The surface covered by this nanobody lay on the circadian clock protein KaiB, from a Deltaproteobacteria bacterium. It comprised one face of a helix, an exposed stretch of strand and the neighboring loops.

The target sequence was: MEGHANGKEGHLLRMRLFVAGNQPNSRLARETLERIWQEHLRDRCVLEVVDVLEDFRPALEEKVFVAPTLVIYEASSQIRLVGSLSEPSRLLNLLGIQGEAKRA

The starting nanobody was: QVQLVESGGGLVQAGGSLRLSCAASGSISNFWSMGWYRQAPGKQRELVAAITSGGSTYYADSVKGRFTLSRDNAKNTVYLQMNSLKPEDTAVYYCNVNNGTAYWGQGTQVTVSS

Folding the sequences together gives this model.
């Protein structure tokens, strides 16, 4: 059920960050996502970290071929952000943070 | 390092109830989420329920209305009350804490017989 009434309880997004151990870009992605979570996401998402060096099967099933990659699950779709999250404004805009409503 | 200990699993008849608990030890300040996953034989581990540090909860559609997640902040413990259990709920249930690193318990078996 796709709802746009975000004032309702329990509209938590599921997100998975696929990483390759502590490689530099994976570390940067973790650090960036931690900051965004602290500032904006504490009650808005369930965030899972998947380390492909420990278990690659979730990445294969999701067809994630590059680490790091952030996958955001919406009711009818997925959004993928590949790389170290060097453009955090794209993530924030996708999540509706910073005040931009879809189509003013 | 965080260590997680699950308890409360077991064998139960369909329609019955179980309460799982997960006690966390070690440093878990600033966690992103705590919750429960489950894995049935031959299936991938799936998210069952999670609670954020602010107290918001998520439930998989297959368990909504039957399972209730709660947290005791003083004890760093989360509970999963599982009611109206079905054979399809049979799985190993894993506690998870995520703070940018994922920590997992060893799992507790839940078996629901018809």

Numbering ran sequentially along each chain, without an antibody scheme. At the start, the binder's Trp32, in CDR1, lay between the target's helix and strand. CDR2 met the target's loops at Leu12, Arg42 and Asp43, while CDR3 and the framework reached the strand around Glu48. Every structure and every effect described here came from a computer prediction, and none was measured. Each mutant was built on the best design so far, which we'll call the baseline.

The first mutant changed the binder's Phe31 to Tyr and Ser56 to Tyr. Phe31, in CDR1, had grazed the target's Trp37, and Ser56, in CDR2, had rested on Leu12. Predicted affinity stayed about the same, and the baseline was kept. Tyr31 still only grazed Trp37. Tyr56 spread over the target's Lys8, Leu12 and Asp43, but the binder's Ser53 lost its contact with Trp37, so gain and loss may have cancelled.

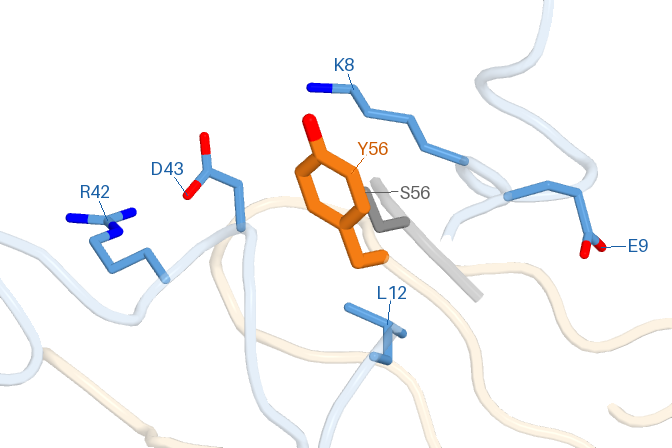
Ser56 to Tyr near the target's Lys8, Leu12 and Asp43, with the old side chain gray, the new one orange and target residues blue. Only one of the repeated predictions is pictured each time, with dashes for its possible hydrogen bonds; the description keeps to bonds found in a majority of the models.

Next came Trp32 to Met, with Asn99 to Arg in CDR3. The tryptophan had lain against the target's Leu33, Glu34, Trp37, Leu47 and Val49 and hydrogen-bonded to Glu34, which Asn99 only brushed. This mutant was predicted to bind worse, and it could not be placed reliably on the target. Methionine lacks both the broad ring and its NH donor, a plausible cost, though the arginine may have contributed.

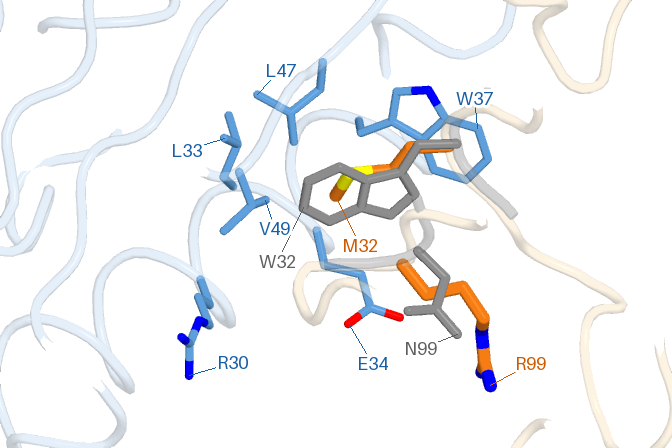
Trp32 to Met and Asn99 to Arg, with the target's Leu33, Glu34, Trp37, Leu47 and Val49.

We then had Ser33 to Lys in CDR1 and Tyr58 to His in CDR2. Both old residues had made slight contact with the target's Val46, the serine also with Leu47 and the tyrosine with Leu12. Predicted affinity fell. No dependable structure emerged, but a long, charged lysine may have been hard to fit against this hydrophobic stretch.

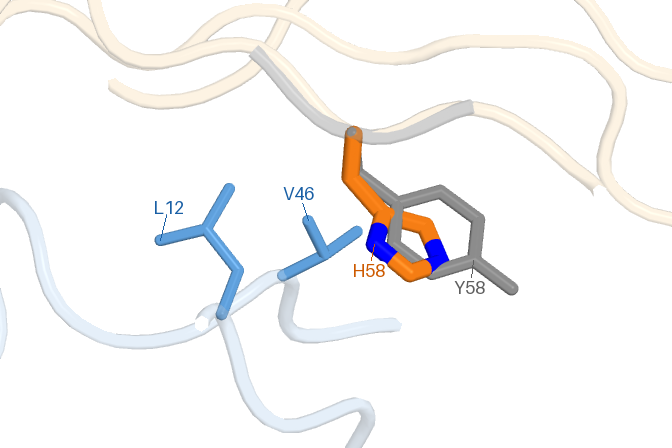
Tyr58 to His, overlaid on the baseline pose beside the target's Leu12 and Val46.

Within CDR2, another mutant combined Thr52 to Asp and Gly54 to Phe. Thr52 had hydrogen-bonded to the target's Asp43 and the backbone of Arg42, while Gly54 sat at the fringe of both. The pair was predicted to weaken binding, and left the pose uncertain. One suspect was repulsion between the new aspartate and Asp43; another was the bulk of phenylalanine in a turn.

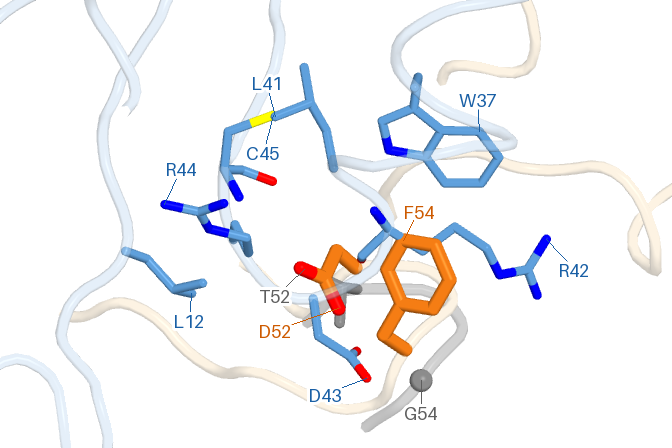
Thr52 to Asp and Gly54 to Phe, overlaid on the baseline pose at the target's Arg42 and Asp43.

Back in CDR1, Trp32 to Asp was paired with Ser33 to Lys, altering the ring between the target's helix and strand and the serine near Val46. The mutant was predicted to bind more weakly, with no trustworthy placement. Aspartate would have removed hydrophobic surface and brought negative charge toward the target's Glu34, although the lysine could share the blame.

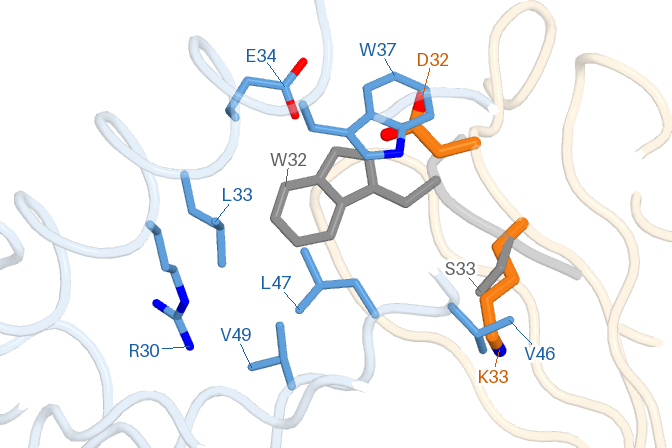
Trp32 to Asp and Ser33 to Lys, overlaid on the baseline pose near the target's Glu34, Trp37 and Val46.

Now take Asn30 to His in CDR1, with Gly55 to Thr in CDR2. Asn30 had skimmed the target's Trp37 and Gln38, and Gly55 had skimmed Asp43. Predicted affinity rose, and this became the baseline. His30 hydrogen-bonded to the target's Glu34, and the backbone of Thr55 to Asp43. Both thus offered a partner to an acidic residue, and either could have supplied the gain.

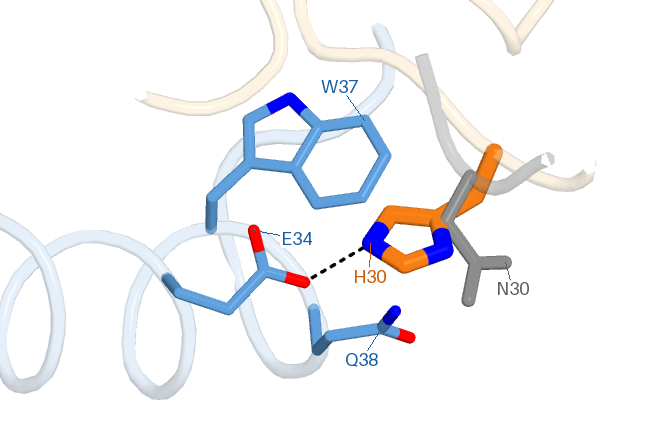
Asn30 to His beside the target's Glu34, Trp37 and Gln38.

On that background came Ser33 to Met and, in CDR3, Gly100 to Phe. Ser33 now hydrogen-bonded to the backbone of the target's Leu47, and Gly100 used its own backbone to bond to Arg30. These replacements were predicted to destabilize the complex greatly. The pose was unresolved; perhaps large side chains crowded places where small residues had allowed a close approach.

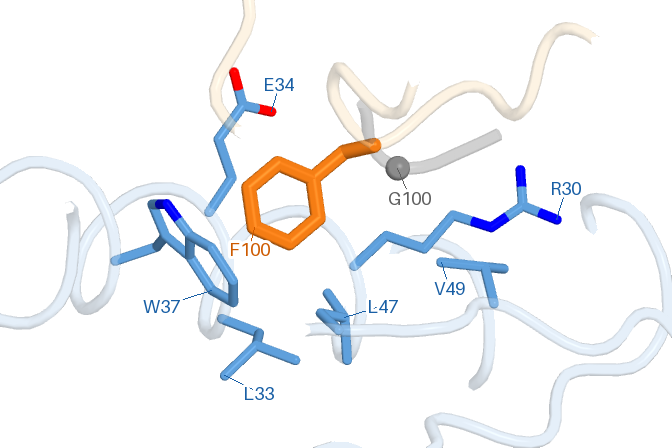
Gly100 to Phe, with the target's Arg30, Leu33 and Glu34.

The following mutant carried Thr52 to Gln and, in CDR3, Ala102 to Gln. Thr52 had touched the target's Leu12 and bonded to Arg42 and Asp43, while Ala102 had scarcely reached Val49. It was predicted to bind far more tightly, and both replacements were carried forward. Gln52 hydrogen-bonded to the backbone of the target's Cys45, and Gln102 lay against Val49 and bonded to its backbone.

Elsewhere, the binder's Asn98 gained a bond to the backbone of the target's Leu47 as Ser33 lost its own, Ser53 bonded to Trp37, and Trp32 left Val49. Amide side chains pair well with exposed backbone, which probably suited this strand, but the credit could not be divided.

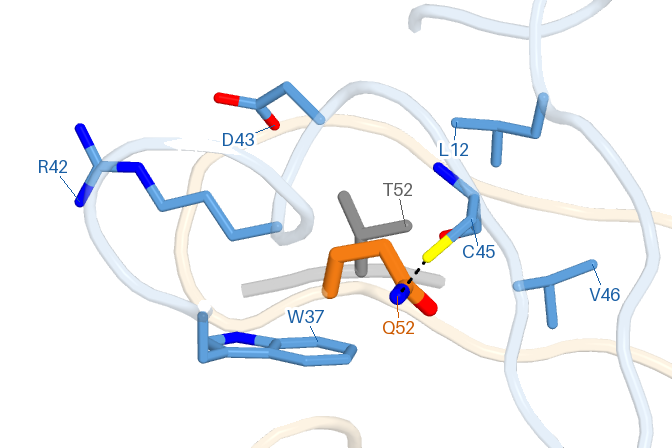
Thr52 to Gln among the target's Leu12, Arg42, Asp43 and Cys45.

Then Tyr58 to Leu was tried with Asn98 to Leu. Tyr58 had been leaning on the target's Arg14 and Val46, and Asn98, in CDR3, held that bond to Leu47. Predicted affinity fell sharply, and no convincing pose was found. Leucine could supply neither an aromatic face for the arginine nor a side-chain hydrogen bond for the strand, so either loss might have mattered.

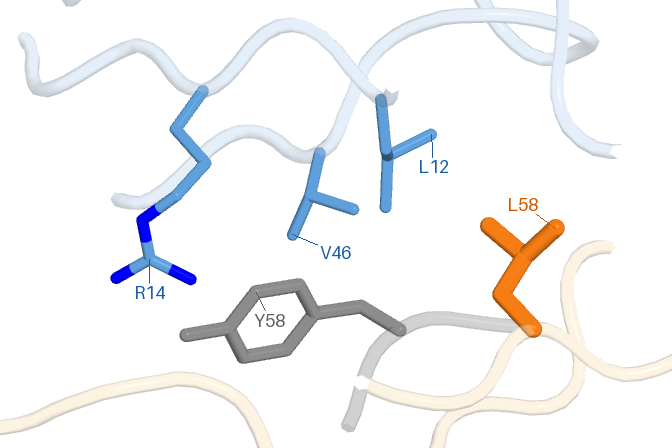
Tyr58 to Leu beside the target's Leu12, Arg14 and Val46.

Ser53 to Glu and Asn98 to Val altered the residues bonded to the target's Trp37 and Leu47, respectively. This mutant was predicted to bind much worse. Its placement was unclear, but valine could not have kept the side-chain bond, and glutamate added negative charge to a loop facing the target's Asp43.

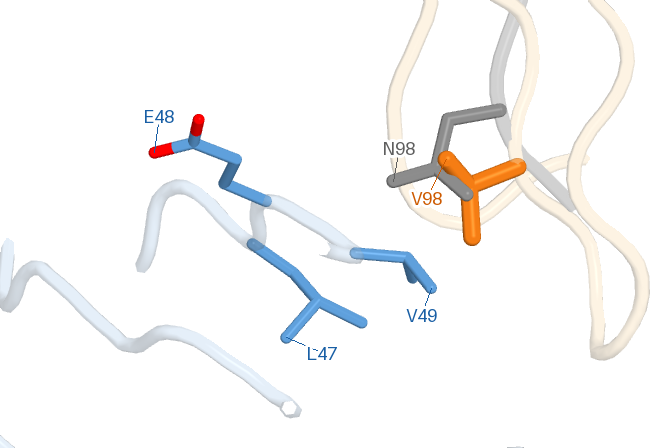
Asn98 to Val at the target's Leu47, Glu48 and Val49.

Asn98 to Ala followed, together with Ser56 to Asp. Asn98 had its bond to the target's strand, while Ser56 had touched Leu12 and hydrogen-bonded to Asp43. The prediction was for far weaker binding, again without a settled pose. Aspartate facing aspartate was a likely liability. Large, branched and small nonpolar residues had now all accompanied losses at position 98, which pointed to the amide, though it was never replaced alone.

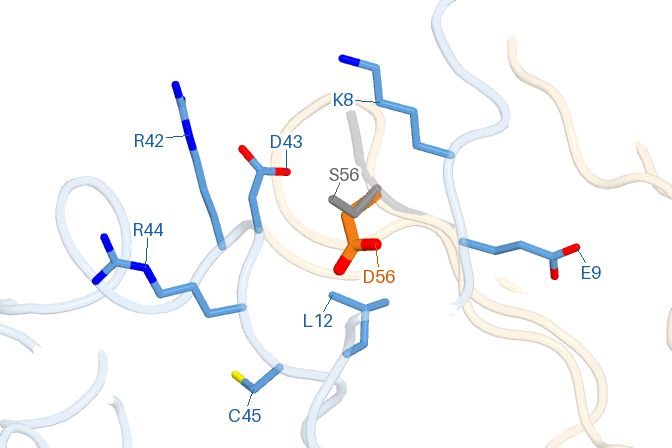
Ser56 to Asp, overlaid on the baseline pose near the target's Leu12 and Asp43.

Consider next Gln52 to Gly and Thr55 to Gly, the latter restoring the starting residue. Gln52 had been bonded to the target's Cys45, and Thr55 by now only brushed Asp43. The change was predicted to strengthen binding, giving a new baseline. The pose shifted: Gly52 made little contact, the backbone of Gly55 bonded to Asp43, and the binder's Leu47 and Ala50 settled onto the target's Val46.

Meanwhile the binder's Trp32 gave up its bond to Glu34 and its contacts with the target's Leu33 and Leu47. Removing side chains may have let CDR2 sit closer and bind through its backbone, outweighing those losses.

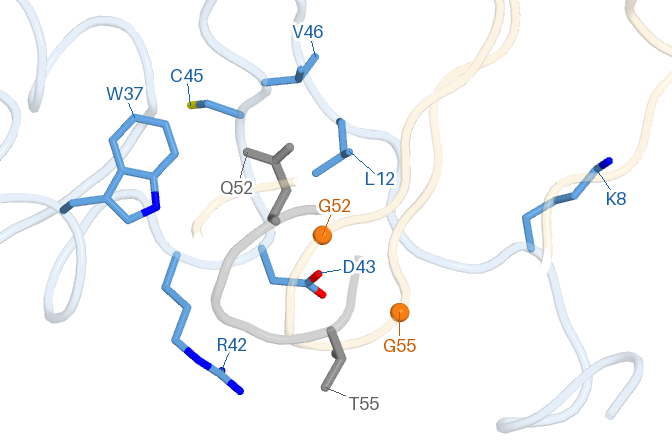
Gln52 to Gly and Thr55 to Gly, with the target's Leu12, Asp43, Cys45 and Val46.

The same positions were revisited with Gly52 to Asp and Gly55 to Ser. Gly52 had lain lightly against the target's Leu12 and Asp43, and Gly55 had its backbone bond to Asp43. Predicted affinity dropped steeply, and the binder could not be positioned with confidence. As before, aspartate at 52 may have repelled Asp43.

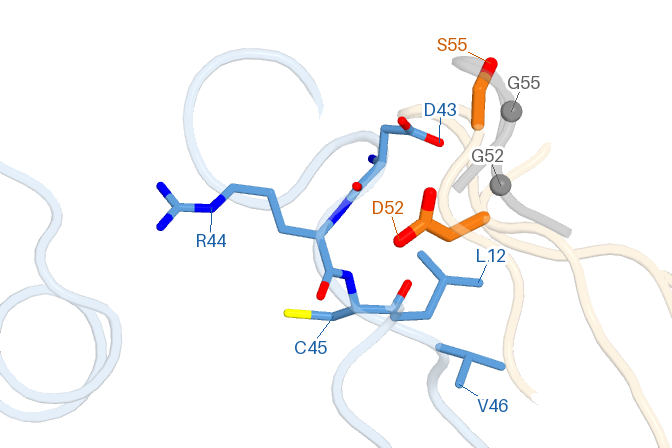
Gly52 to Asp and Gly55 to Ser, overlaid on the baseline pose near the target's Leu12 and Asp43.

Another mutant joined Ser33 to Tyr with Gly55 to Ala. The serine had been resting on the target's Val46, and the glycine bonding to Asp43. It was predicted to bind far more weakly. The nanobody took a different pose, with Tyr33 on the target's Phe56 and Ala55 lacking any consistent partner. Tyrosine may have been too large for the original site, like lysine and methionine before it.

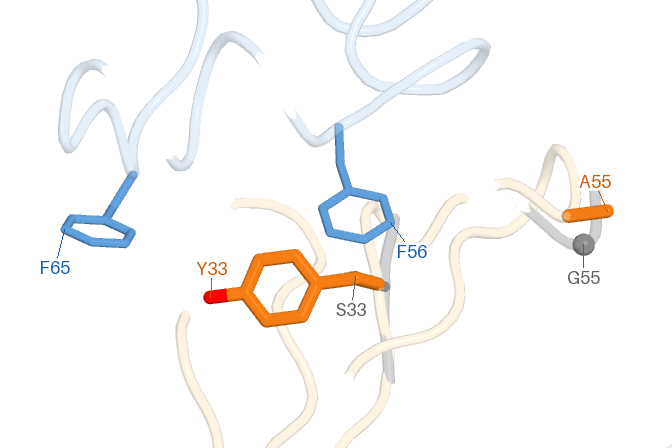
Ser33 to Tyr and Gly55 to Ala, with the baseline binder overlaid on the mutant's pose and the target's Phe56 and Phe65 drawn.

Ala50 to Leu and Gly54 to Tyr both enlarged CDR2. Ala50 had sat against the target's Val46, and the backbone of Gly54 had bonded to Asp43. A large fall in affinity was predicted, with no reliable structure to explain it. Added bulk at either close contact could have pushed the loop away.

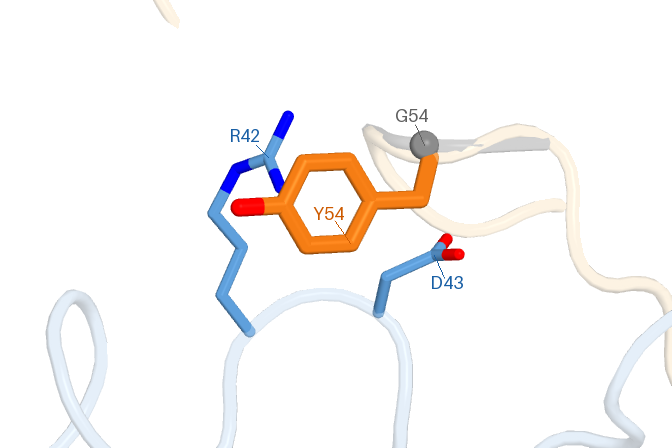
Gly54 to Tyr, overlaid on the baseline pose at the target's Arg42 and Asp43.

Then came Gly52 to Leu and Thr57 to Met. Gly52 had hovered near the target's Leu12 and Asp43, while Thr57 paired backbone to backbone with Gly10 and Leu12. These were predicted to destabilize the complex severely, and the pose remained in doubt. Losing threonine, which favors extended backbone, may have disturbed that pairing. Leucine may also have fitted this pose poorly, though size alone was no explanation, given the earlier glutamine.

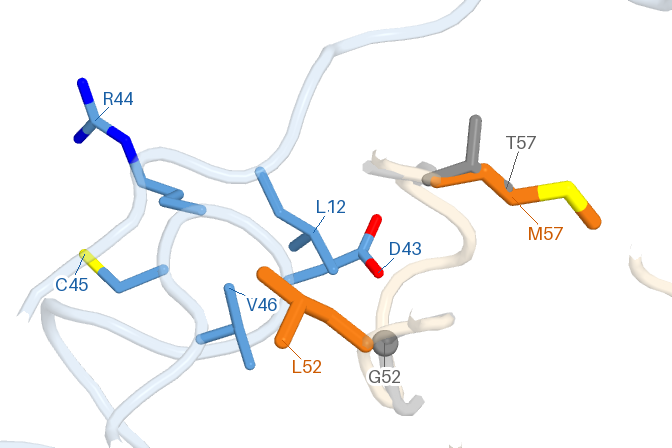
Gly52 to Leu and Thr57 to Met, overlaid on the baseline pose near the target's Leu12, Asp43 and Val46.

Gly52 to Ser was also combined with Gln102 to Ala. Gly52 had little contact, whereas Gln102 had lain along the target's Glu48 and Val49 and bonded to the Val49 backbone. This mutant was predicted to bind much worse. Ser52 touched the target's Trp37 and Val46 and bonded to the Arg42 backbone, but Ala102 hardly reached Val49. The pose shifted, restoring Trp32's bond to Glu34 and breaking Ser53's to Asp43. Losing the glutamine's hold on the strand was a plausible cause, although the serine may have displaced CDR2.

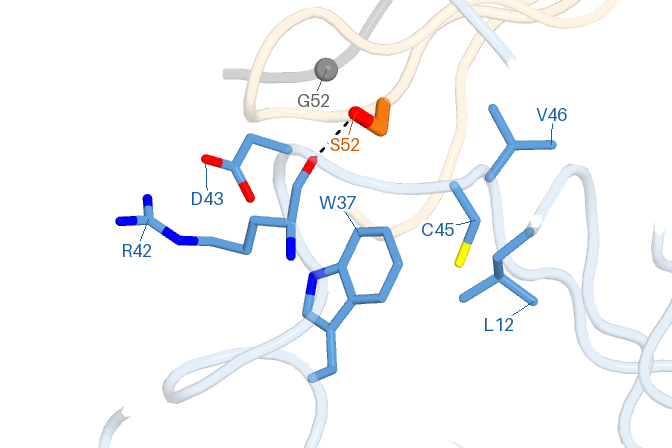
Gly52 to Ser among the target's Trp37, Arg42, Asp43 and Val46.

The best design overall was therefore the one obtained with the two glycines. It differed from the start by Asn30 to His, Thr52 to Gly and Ala102 to Gln, and was predicted to bind far better, with a confidently modelled interface.

Its sequence was: QVQLVESGGGLVQAGGSLRLSCAASGSISHFWSMGWYRQAPGKQRELVAAIGSGGSTYYADSVKGRFTLSRDNAKNTVYLQMNSLKPEDTAVYYCNVNNGTQYWGQGTQVTVSS

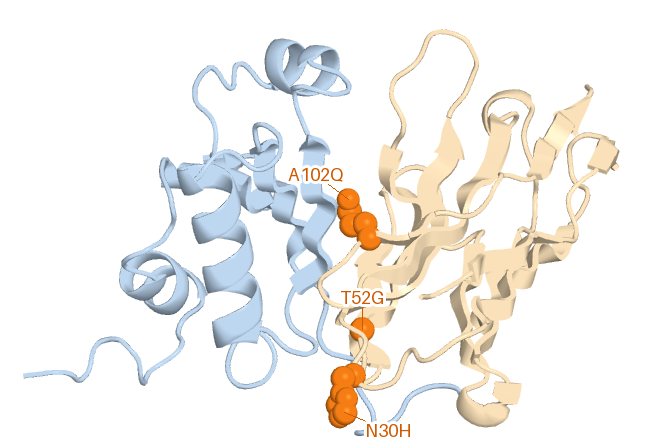
The final complex, with the target pale blue, the binder pale orange and side chains differing from the start as orange spheres.

So what did this target want? Bearing in mind that replacements always came in pairs, the predictions favored amides along its exposed strand: the binder's Asn98 for the backbone of Leu47, and Gln102 for that of Val49. Around the target's Asp43, they favored a compact CDR2, with glycines at 52, 54 and 55, serines at 53 and 56, and Thr57 pairing with the neighboring loop.

They also favored keeping the binder's Trp32 against the target's Glu34 and Trp37, the aromatic Tyr58 on Arg14, and small residues at 33 and 50 over Val46. The things to avoid, on this computed evidence, were acidic side chains facing Asp43, bulk at 33, 50 or 54, and nonpolar replacements for the amides that held the strand.